# An antibody Fv against Haemophilus pyruvate kinase

The binder covers a mostly helical surface of pyruvate kinase from Haemophilus, where charged and polar side chains surround a few hydrophobic ones. The target sequence may represent just one domain of the protein.

Target: MPKQPELQEKIEAIKEELVLSKDPKVLIKLGELEKDKSKAKKYFGDACDLRSQEGCDKYREINQKQDTNK

Starting Fv: VH: EVQLVQSGAEVKKPGSSVKVSCKASGYTFTDSAISWVRQAPGQGLEWMGVINLEDGETNYAQKFQGRVTITADESTSTAYMELSSLRSEDTAVYYCARHPNDDPTRFAYWGQGTLVTVSS VL: NFMLTQPHSVSESPGKTVTISCTRSSGSSFGPFLQWYQQRPGSAPTTVIYEVDQRPSGVPDRFSGSIDSSSNSASLTISGLKTEDEADYYCQSYSHIAKITVFGGGTKLTVL

A model of the two together, with the target as the first chain:
């Protein structure tokens, strides 16, 4: 079995391939599964650019909850 | 207090290059990205590109591809913008601008601007 | 890529309300990626609205932002207009896919 660092590299490569699909539904799912809020916002932002209103809404929801640091 | 302090005005000849510096203070330099935005006399704001200081990734506006290079020096908390093959239409005020942490979509703080004049 | 179109200039009297439009050239709505900056002569821009309708701390509540529900058009509204509001105003948006920032052409606000 690959070591923990090698497995993480493979996971990140799969995520990159999924982003390249440019499928809003996939991007929403990636954002929902992502624990890092910065990365989740990026997935939702991509989905928003691809005309997903759900992506737009989820981006705004996370961004407004996170911080008023302007 | 966040501050972005830029290098002084420059006068350049066509065909030369210019490198403008932007020294950041009042925050952890690697927590955000820095963009460069220019404004020709009497004209609007024009985004040139960005460097993400966490990972060093750059993205450039298509208009400036091949002519602009954005870099940073972590040890001095300074970002740089170099524009090559200068033309008279590159005469402008050049701003650096800091993005909020984890937010590439907008600008929170701006440098004072650097006038670059390109003339024969 | 997309473009943001603003009127070149608008004017209105003190105490009145002015609206500045920003229209995206193609495609989808802005989503939340729309900001407004104020720039006074000789100064760097400052944020007056971010994420469509949010005001930074210190910006008076007479500044407001909105998006037209049926279109790719956004608006900055300044009520109770003061002479100090005379400035250039820029809208700005961002594409996550392209990783680019786009500014509108700017609007000169004159307070007569």
């Amino acid at each position: 079995m690959p070591k923990q660092p090698e497995l993480q590299e493979k996971i990140e490569a799969i995520k990159e391939e999924l982003v390249l699909s440019k499928d809003p539904k996939v991007l929403i799912k990636l954002g929902e599964l992502e624990k890092d809020k910065s990365k989740a916002k990026k997935y939702f932002g991509d989905a928003c650019d691809l005309r997903s209103q759900e992506g737009c809404d989820k981006y705004r929801e996370i961004n407004q909850k996170q911080d008023t640091n302007k | 207090e966040v501050q972005l302090v830029q290098s002084g005005a420059e006068v350049k000849k066509p065909g030369s290059s210019v490198k403008v510096s932007c020294k950041a203070s009042g925050y952890t330099f690697t927590d955000s990205a820095i963009s460069w935005v220019r404004q020709a006399p009497g004209q609007g704001l024009e985004w040139m590109g960005v460097i993400n200081l966490e990972d060093g990734e750059t993205n450039y506006a298509q208009k400036f591809q091949g002519r602009v290079t954005i870099t940073a020096d972590e040890s001095t908390s300074t970002a740089y913008m170099e524009l090559s093959s200068l033309r008279s239409e590159d005469t402008a005020v050049y701003y650096c601008a800091r993005h909020p942490n984890d937010d590439p979509t907008r600008f929170a703080y701006w440098g004072q601007g650097t006038l670059v004049t390109v003339s024969s | 890529n997309f473009m943001l179109t603003q009127p070149h200039s608008v004017s209105e009297s003190p105490g009145k309300t002015v609206t500045i439009s920003c229209t995206r050239s193609s495609g989808s709505s802005f989503g939340p990626f729309l900001q407004w900056y104020q720039q006074r002569p000789g100064s760097a821009p400052t944020t007056v609205i971010y994420e469509v309708d949010q005001r930074p701390s210190g910006v008076p509540d007479r500044f407001s932002g909105s998006i037209d529900s049926s279109s790719n058009s956004a608006s900055l509204t300044i009520s109770g207009l003061k002479t100090e509001d005379e400035a250039d105003y820029y809208c700005q948006s961002y594409s996550h896919i392209a990783k680019i920032t786009v500014f509108g052409g700017g609007t000169k606000l004159t307070v007569l």

All structures and effects on binding here are computed rather than measured, and may be mistaken. Binder residues are marked VH or VL, target residues have no prefix, and numbering is sequential along each chain. Each variant is made from the baseline, the best design so far, and compared with it.

## The VL loops and neighboring CDR-H3

Problem: VL Gly27 grazes Arg51, while VL Ile97 rests against Asp46, Asp49 and Leu50, with a backbone hydrogen bond to Asp49. What does VL Gly27→Glu/Ile97→Leu do?

Solution: The pair is expected to help and becomes the baseline. Both positions keep their contacts. Leucine may fit better, or glutamate may attract Arg51, but neither mutation can be credited alone.

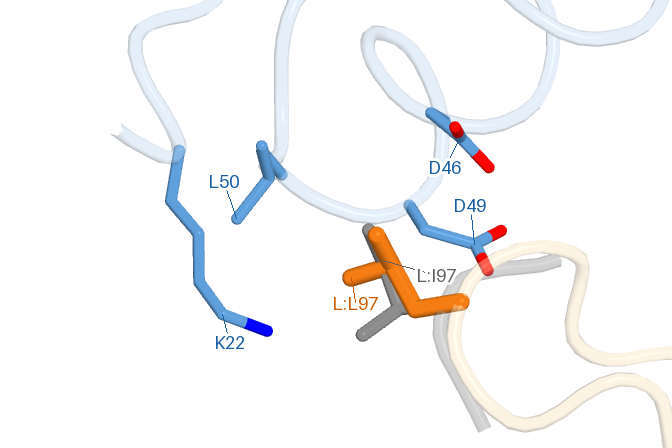
VL Ile97→Leu beside Asp46, Asp49 and Leu50, with the old side chain gray, the new one orange and target residues blue. These views use one predicted model apiece and draw its polar contacts as dashes; the text counts only contacts that most of the models share.

Problem: VH Asn101, in CDR-H3, has no lasting contact with the target. How does VH Asn101→His fare?

Solution: It is computed to be neutral, so the baseline stands. The histidine only brushes Thr68 and Lys70. VH Arg106 and VL Tyr50 gain hydrogen bonds to Asn69, without evident benefit.

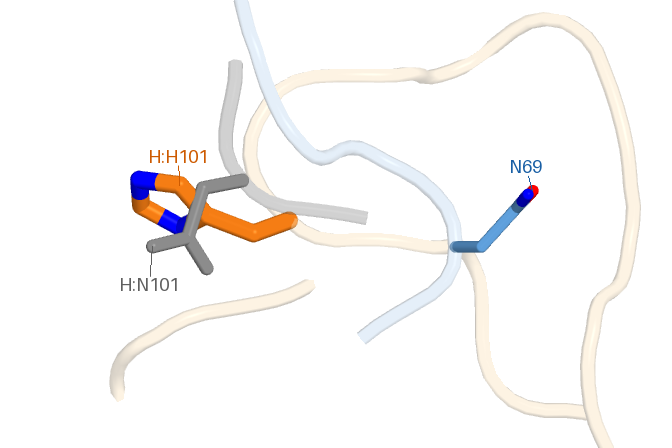
VH Asn101→His near Asn69.

Problem: VH Tyr109 makes no regular target contact, whereas VL His96 lies against Gly45, Asp46 and Tyr59 and has a backbone hydrogen bond to Asp49. What follows from VH Tyr109→Phe/VL His96→Gln?

Solution: This variant is expected to hurt greatly and is dropped. It cannot be placed reliably on the target. Losing the histidine ring is the likelier cause, given its contacts, though the two mutations are not separated.

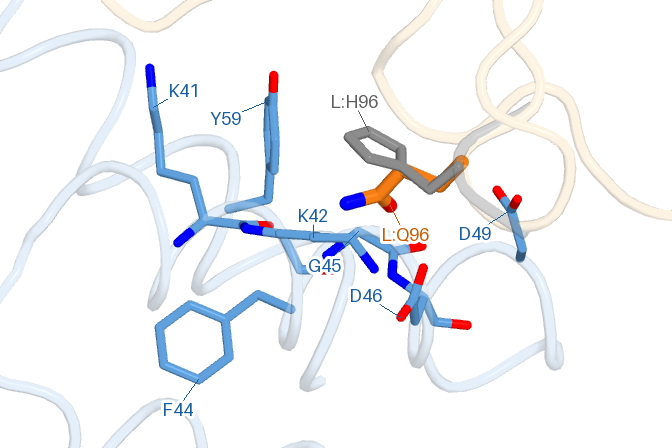
VL His96→Gln laid onto the earlier design's pose, near Gly45, Asp46, Asp49 and Tyr59.

Problem: VH Pro100 has no consistent partner on the target. What is the effect of VH Pro100→Tyr?

Solution: Predicted binding hardly moves, and the proline stays. The tyrosine leans on Lys70, while VH Asp102 gains a salt bridge to Lys41 but stops packing against Ser38. These changes may offset each other.

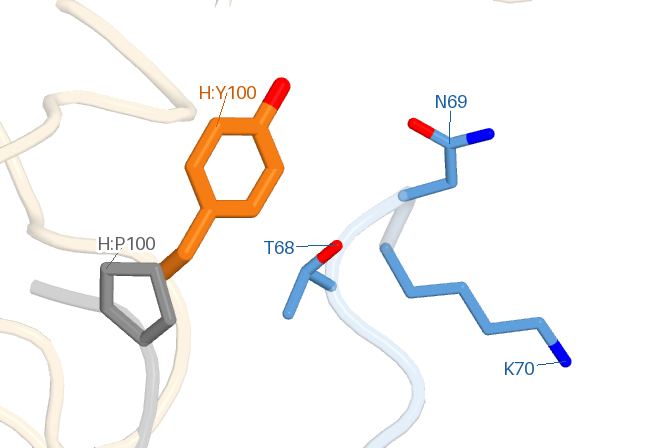
VH Pro100→Tyr with Thr68, Asn69 and Lys70.

## CDR-L3 and the helix bearing Asp49

Problem: VL His96→Phe replaces the ring that meets Gly45, Asp46 and Tyr59 with a nonpolar one. How does it compare?

Solution: The exchange is expected to make little difference and is not kept. Phenylalanine preserves that packing and the backbone bond to Asp49, and also reaches Lys42. VH Arg106 and VL Tyr50 pick up Asn69. A flat ring seems to matter more here than histidine's nitrogens.

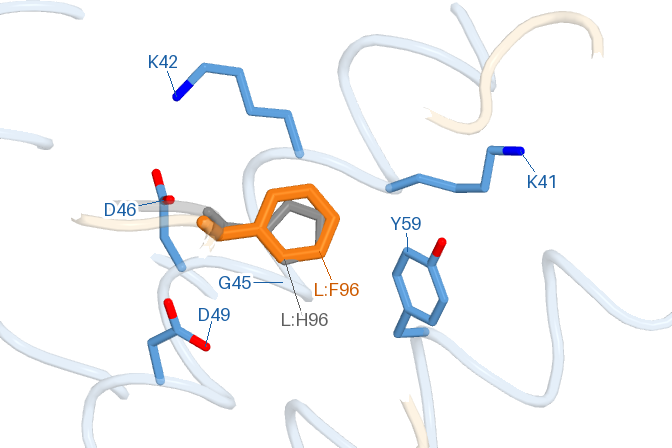
VL His96→Phe among Lys42, Gly45, Asp46, Asp49 and Tyr59.

Problem: What happens when VL His96→Leu puts an aliphatic side chain where histidine touches Gly45, Asp46 and Tyr59?

Solution: The mutation is computed to be highly unfavorable, and histidine remains. No dependable bound arrangement emerges. Since phenylalanine is tolerated, hydrophobicity alone appears insufficient, and a branched side chain may fit poorly where a ring can lie flat.

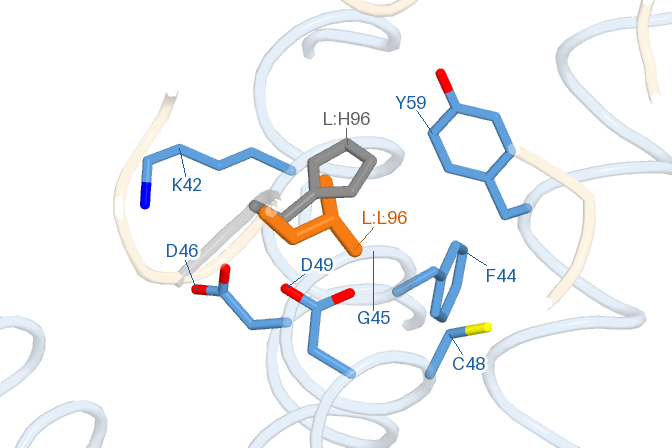
VL His96→Leu overlaid on the earlier design's pose, with Gly45, Asp46, Asp49 and Tyr59.

Problem: VL Leu97 sits against Asp46, Asp49 and Leu50, with a backbone bond to Asp49. What does VL Leu97→His bring?

Solution: It is expected to hurt badly and is discarded. The binder's position becomes too uncertain to assign contacts. A polar ring may be a poor match for Leu50 and the carbon portions of the aspartates.

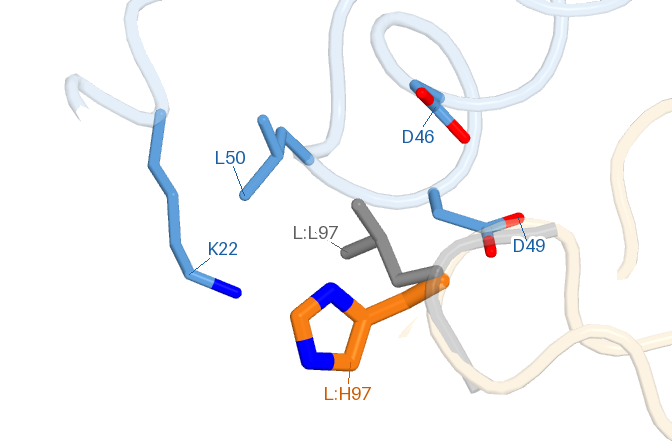
VL Leu97→His laid onto the earlier design's pose, beside Asp46, Asp49 and Leu50.

Problem: VL Lys99 makes glancing contact with Lys42. How does VL Lys99→Ser turn out?

Solution: Computed to be favorable, it enters the baseline. Serine also just skims Lys42, but new backbone hydrogen bonds join VL His96 to Lys42 and VL Leu97 to Asp46. Removing a positive charge beside a target lysine may let the loop settle closer.

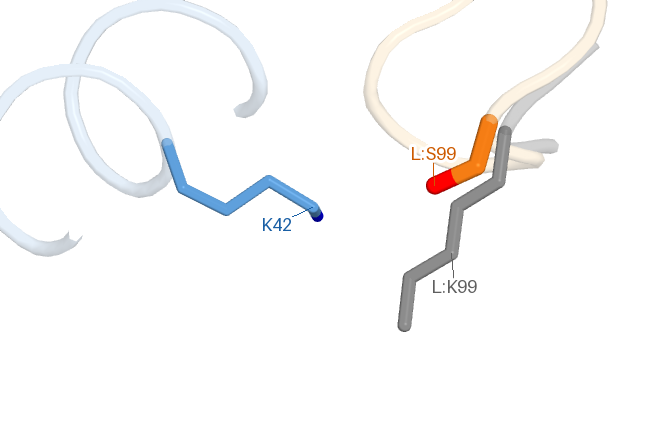
VL Lys99→Ser next to Lys42.

## Around Tyr59 and Asp49

Problem: VH Pro104 lightly touches Tyr59. What comes of VH Pro104→Arg?

Solution: No real change is expected, and the baseline holds. The arginine finds no stable partner, although VL Pro32 now rests on Tyr59. This VH side chain probably contributes little to the interface.

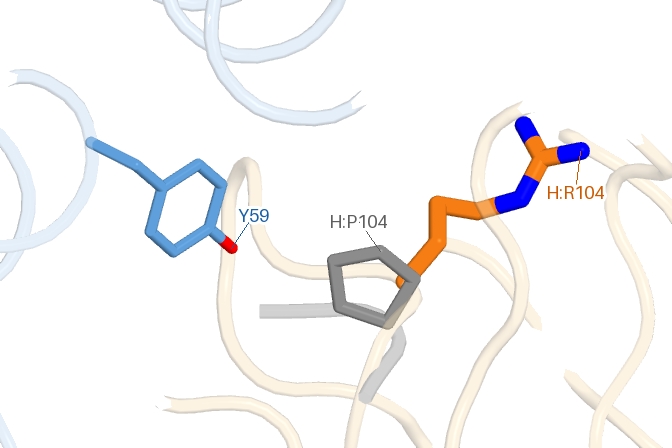
VH Pro104→Arg near Tyr59.

Problem: VH Pro100 lacks a steady contact, and VL Phe33 nestles against Cys48 and Tyr59. What is predicted for VH Pro100→Asn/VL Phe33→Tyr?

Solution: Together they are computed to be strongly unfavorable, and neither is kept. Yet VH Asn100 hydrogen-bonds to Asp67, and VL Tyr33 retains the packing while adding a hydrogen bond to Asp49. The contacts do not explain the loss. Burying a hydroxyl or freeing the proline's backbone could each carry a cost.

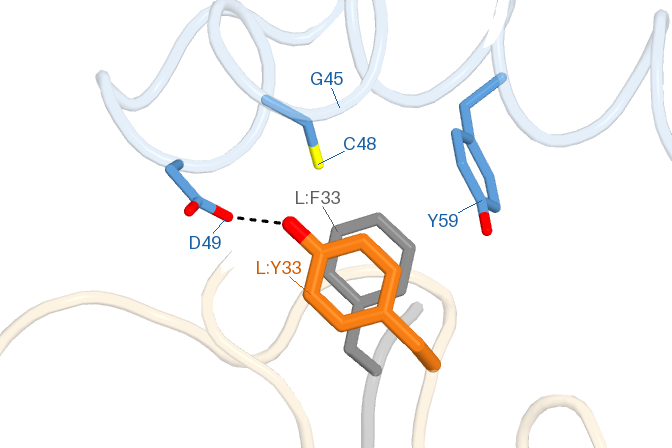
VL Phe33→Tyr with Gly45, Cys48, Asp49 and Tyr59.

Problem: VL Ser95 hydrogen-bonds to Asp49. How does another polar side chain do in VL Ser95→Asn?

Solution: The mutation is expected to hurt, so serine stays. Asparagine only grazes Asp49, and VL Leu97 loses its backbone bond to Asp46, although VL Ser28 gains contact with Arg51. Serine's short hydroxyl probably suits the spacing better than a longer amide.

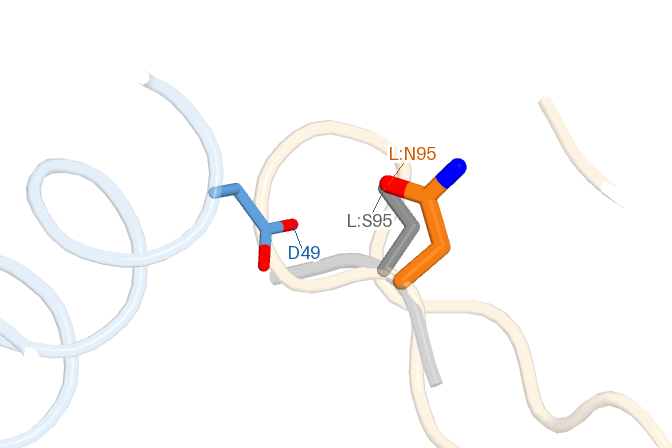
VL Ser95→Asn beside Asp49.

Problem: VL Glu51 forms a salt bridge with Arg60. VL His96 covers Gly45, Asp46 and Tyr59, with backbone bonds to Lys42 and Asp49. What does VL Glu51→Gln/His96→Thr do?

Solution: The pair is computed to be unfavorable and is set aside. Glutamine loses the salt bridge and merely brushes Asn63 and Gln64. Threonine keeps the backbone bonds and adds hydrogen bonds to Gly45, Asp46 and Asp49, but leaves Tyr59. The missing charge, the missing ring or both may outweigh those additions.

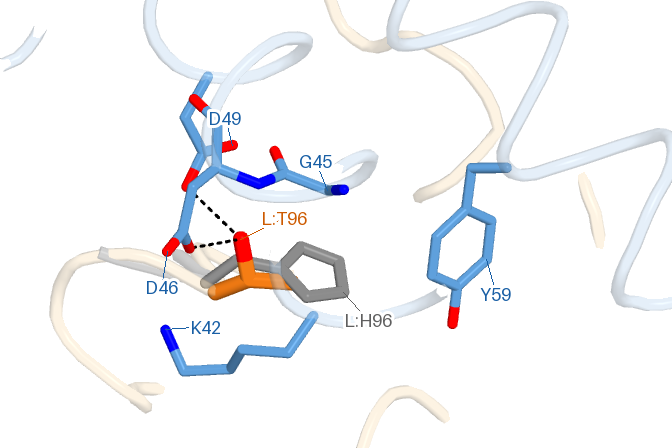
VL His96→Thr among Lys42, Gly45, Asp46, Asp49 and Tyr59.

## CDR-L1 and the helix bearing Arg60

Problem: VL Pro32 lies against Cys56 and Arg60. What is the effect of VL Pro32→Tyr?

Solution: It is expected to help greatly, and this variant becomes the baseline. Tyrosine keeps both contacts and extends to Asp57, with packing and a hydrogen bond. VH Asp102 also gains a salt bridge to Lys41, and VL His96 settles against Asp49. The likely advantage is a broad ring that covers the helix while offering a polar tip.

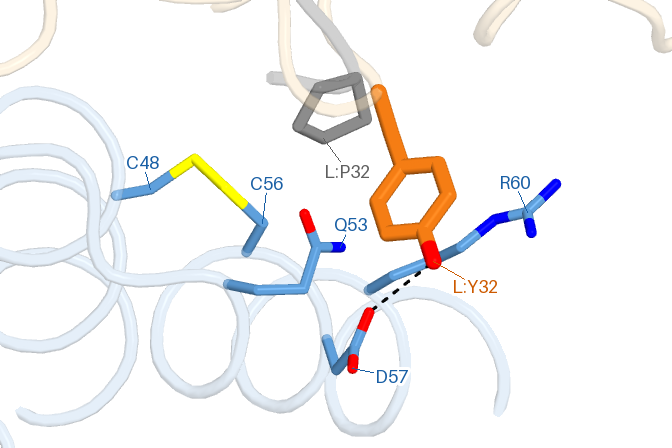
VL Pro32→Tyr with Gln53, Cys56, Asp57 and Arg60.

Problem: VL Tyr32 now spans Cys56, Asp57 and Arg60. How does VL Tyr32→Ile compare?

Solution: The change is computed to be very unfavorable, and tyrosine is retained. Isoleucine touches Cys56, Tyr59 and Arg60 but misses Asp57. VL Phe33 and VL Glu51 gain contacts, while the losses include the VH Asp102 salt bridge and a hydrogen bond from VH Asp103 to Asn63. Like proline, isoleucine seems too short and nonpolar to engage Asp57.

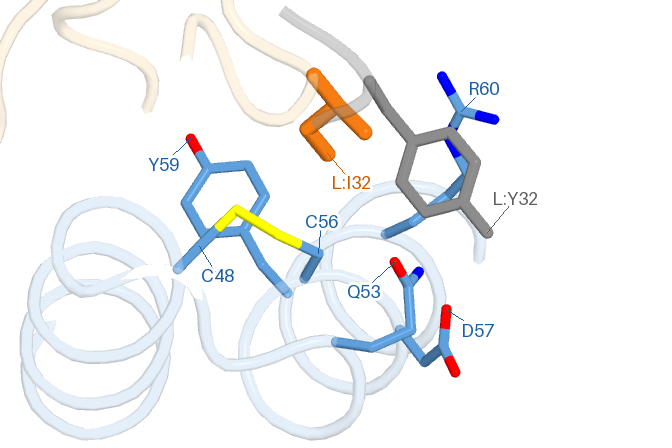
VL Tyr32→Ile with Cys56, Asp57, Tyr59 and Arg60.

## CDR-L3 and the base of CDR-H3

Problem: VL Leu97 still contacts Asp46, Asp49 and Leu50. What follows from VL Leu97→Thr?

Solution: Threonine is expected to hurt severely, so leucine stays. It keeps the backbone bond to Asp49 and adds another hydrogen bond there, but the packing disappears. VH Asp102 also loses its salt bridge and its hydrogen bonds to Ser38 and Gln66. Aliphatic bulk here may help seat the whole Fv.

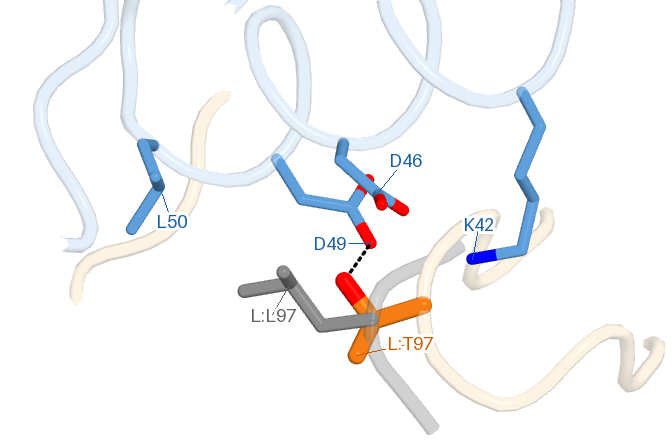
VL Leu97→Thr beside Lys42, Asp46, Asp49 and Leu50.

Problem: VH His99 makes no persistent target contact. What does VH His99→Thr change?

Solution: The computed result is about level, and the baseline is unchanged. Threonine likewise has no partner, which may explain the tolerance. The salt bridge from VH Asp102 to Lys41 is lost, suggesting that it is not decisive alone.

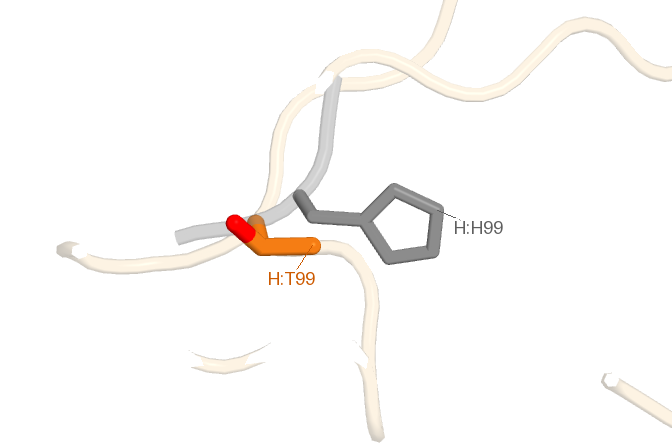
VH His99→Thr, with no target residue close enough to draw.

Problem: VH His99→Gln/VL Leu97→His alters a residue with no steady partner and the leucine lying on Asp46, Asp49 and Leu50. How does the combination fare?

Solution: It is computed to be far less favorable and is not adopted. VH Gln99 finds no lasting contact. VL His97 makes backbone bonds to Lys42 and Asp49 without leucine's packing, and VH Asp102 loses its salt bridge and its bonds to Ser38 and Gln66. The histidine is the probable cause, since it was also predicted to hurt alone.

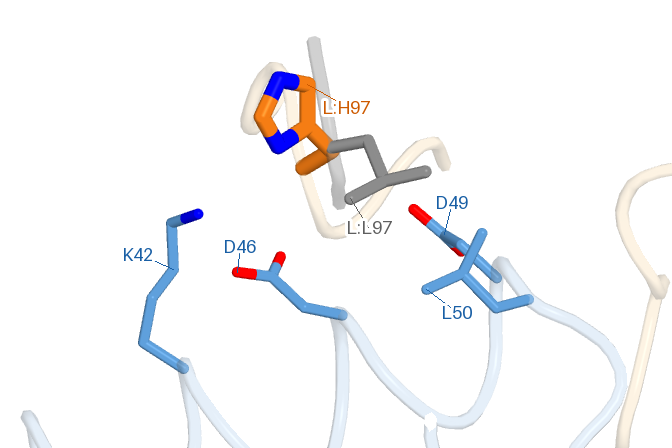
VL Leu97→His near Lys42, Asp46, Asp49 and Leu50.

## The interface as a whole

The best design carries VL Gly27→Glu/Pro32→Tyr/Ile97→Leu/Lys99→Ser, with VH unchanged. It is computed to be far more favorable than the start, and its interface is modelled with confidence.

Best design: VH: EVQLVQSGAEVKKPGSSVKVSCKASGYTFTDSAISWVRQAPGQGLEWMGVINLEDGETNYAQKFQGRVTITADESTSTAYMELSSLRSEDTAVYYCARHPNDDPTRFAYWGQGTLVTVSS VL: NFMLTQPHSVSESPGKTVTISCTRSSESSFGYFLQWYQQRPGSAPTTVIYEVDQRPSGVPDRFSGSIDSSSNSASLTISGLKTEDEADYYCQSYSHLASITVFGGGTKLTVL

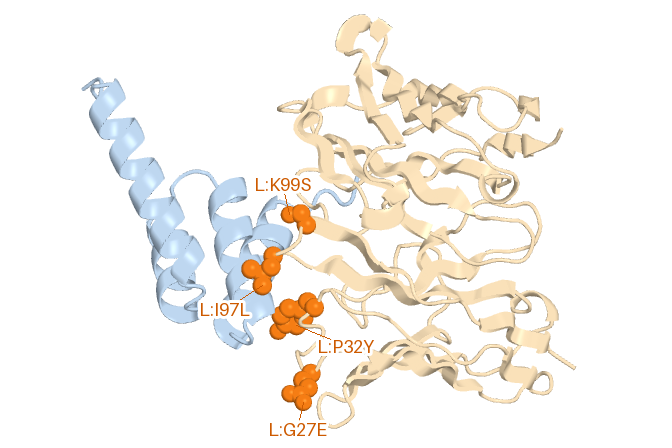
The whole final complex, with the target pale blue, the binder pale orange and side chains that differ from the start as orange spheres.

The predictions favor an interface carried largely by CDR-L1 and CDR-L3. They prefer tyrosine at VL 32 to cover Cys56 and Arg60 and bond to Asp57, and a flat ring, histidine or phenylalanine, at VL 96 against Gly45 and Tyr59. At VL 97 they favor an aliphatic side chain such as leucine beside Leu50. Serine is preferred to asparagine at VL 95, where it bonds to Asp49, and to lysine at VL 99, near Lys42.

The modelled interface also uses VL Phe33 on Cys48 and Tyr59, and VL Glu51 opposite Arg60. Both appear worth keeping, though each was changed only alongside another mutation. VH Asp102 and VH Asp103 add polar contacts and VH Thr105 rests on Tyr59, but none of these was varied. Single mutations at VH 99, 100, 101 and 104 make little predicted difference.

The predictions argue against isoleucine at VL 32, leucine at VL 96, and histidine or threonine at VL 97. Even on this charged surface, they disfavor giving up close packing for extra hydrogen bonds.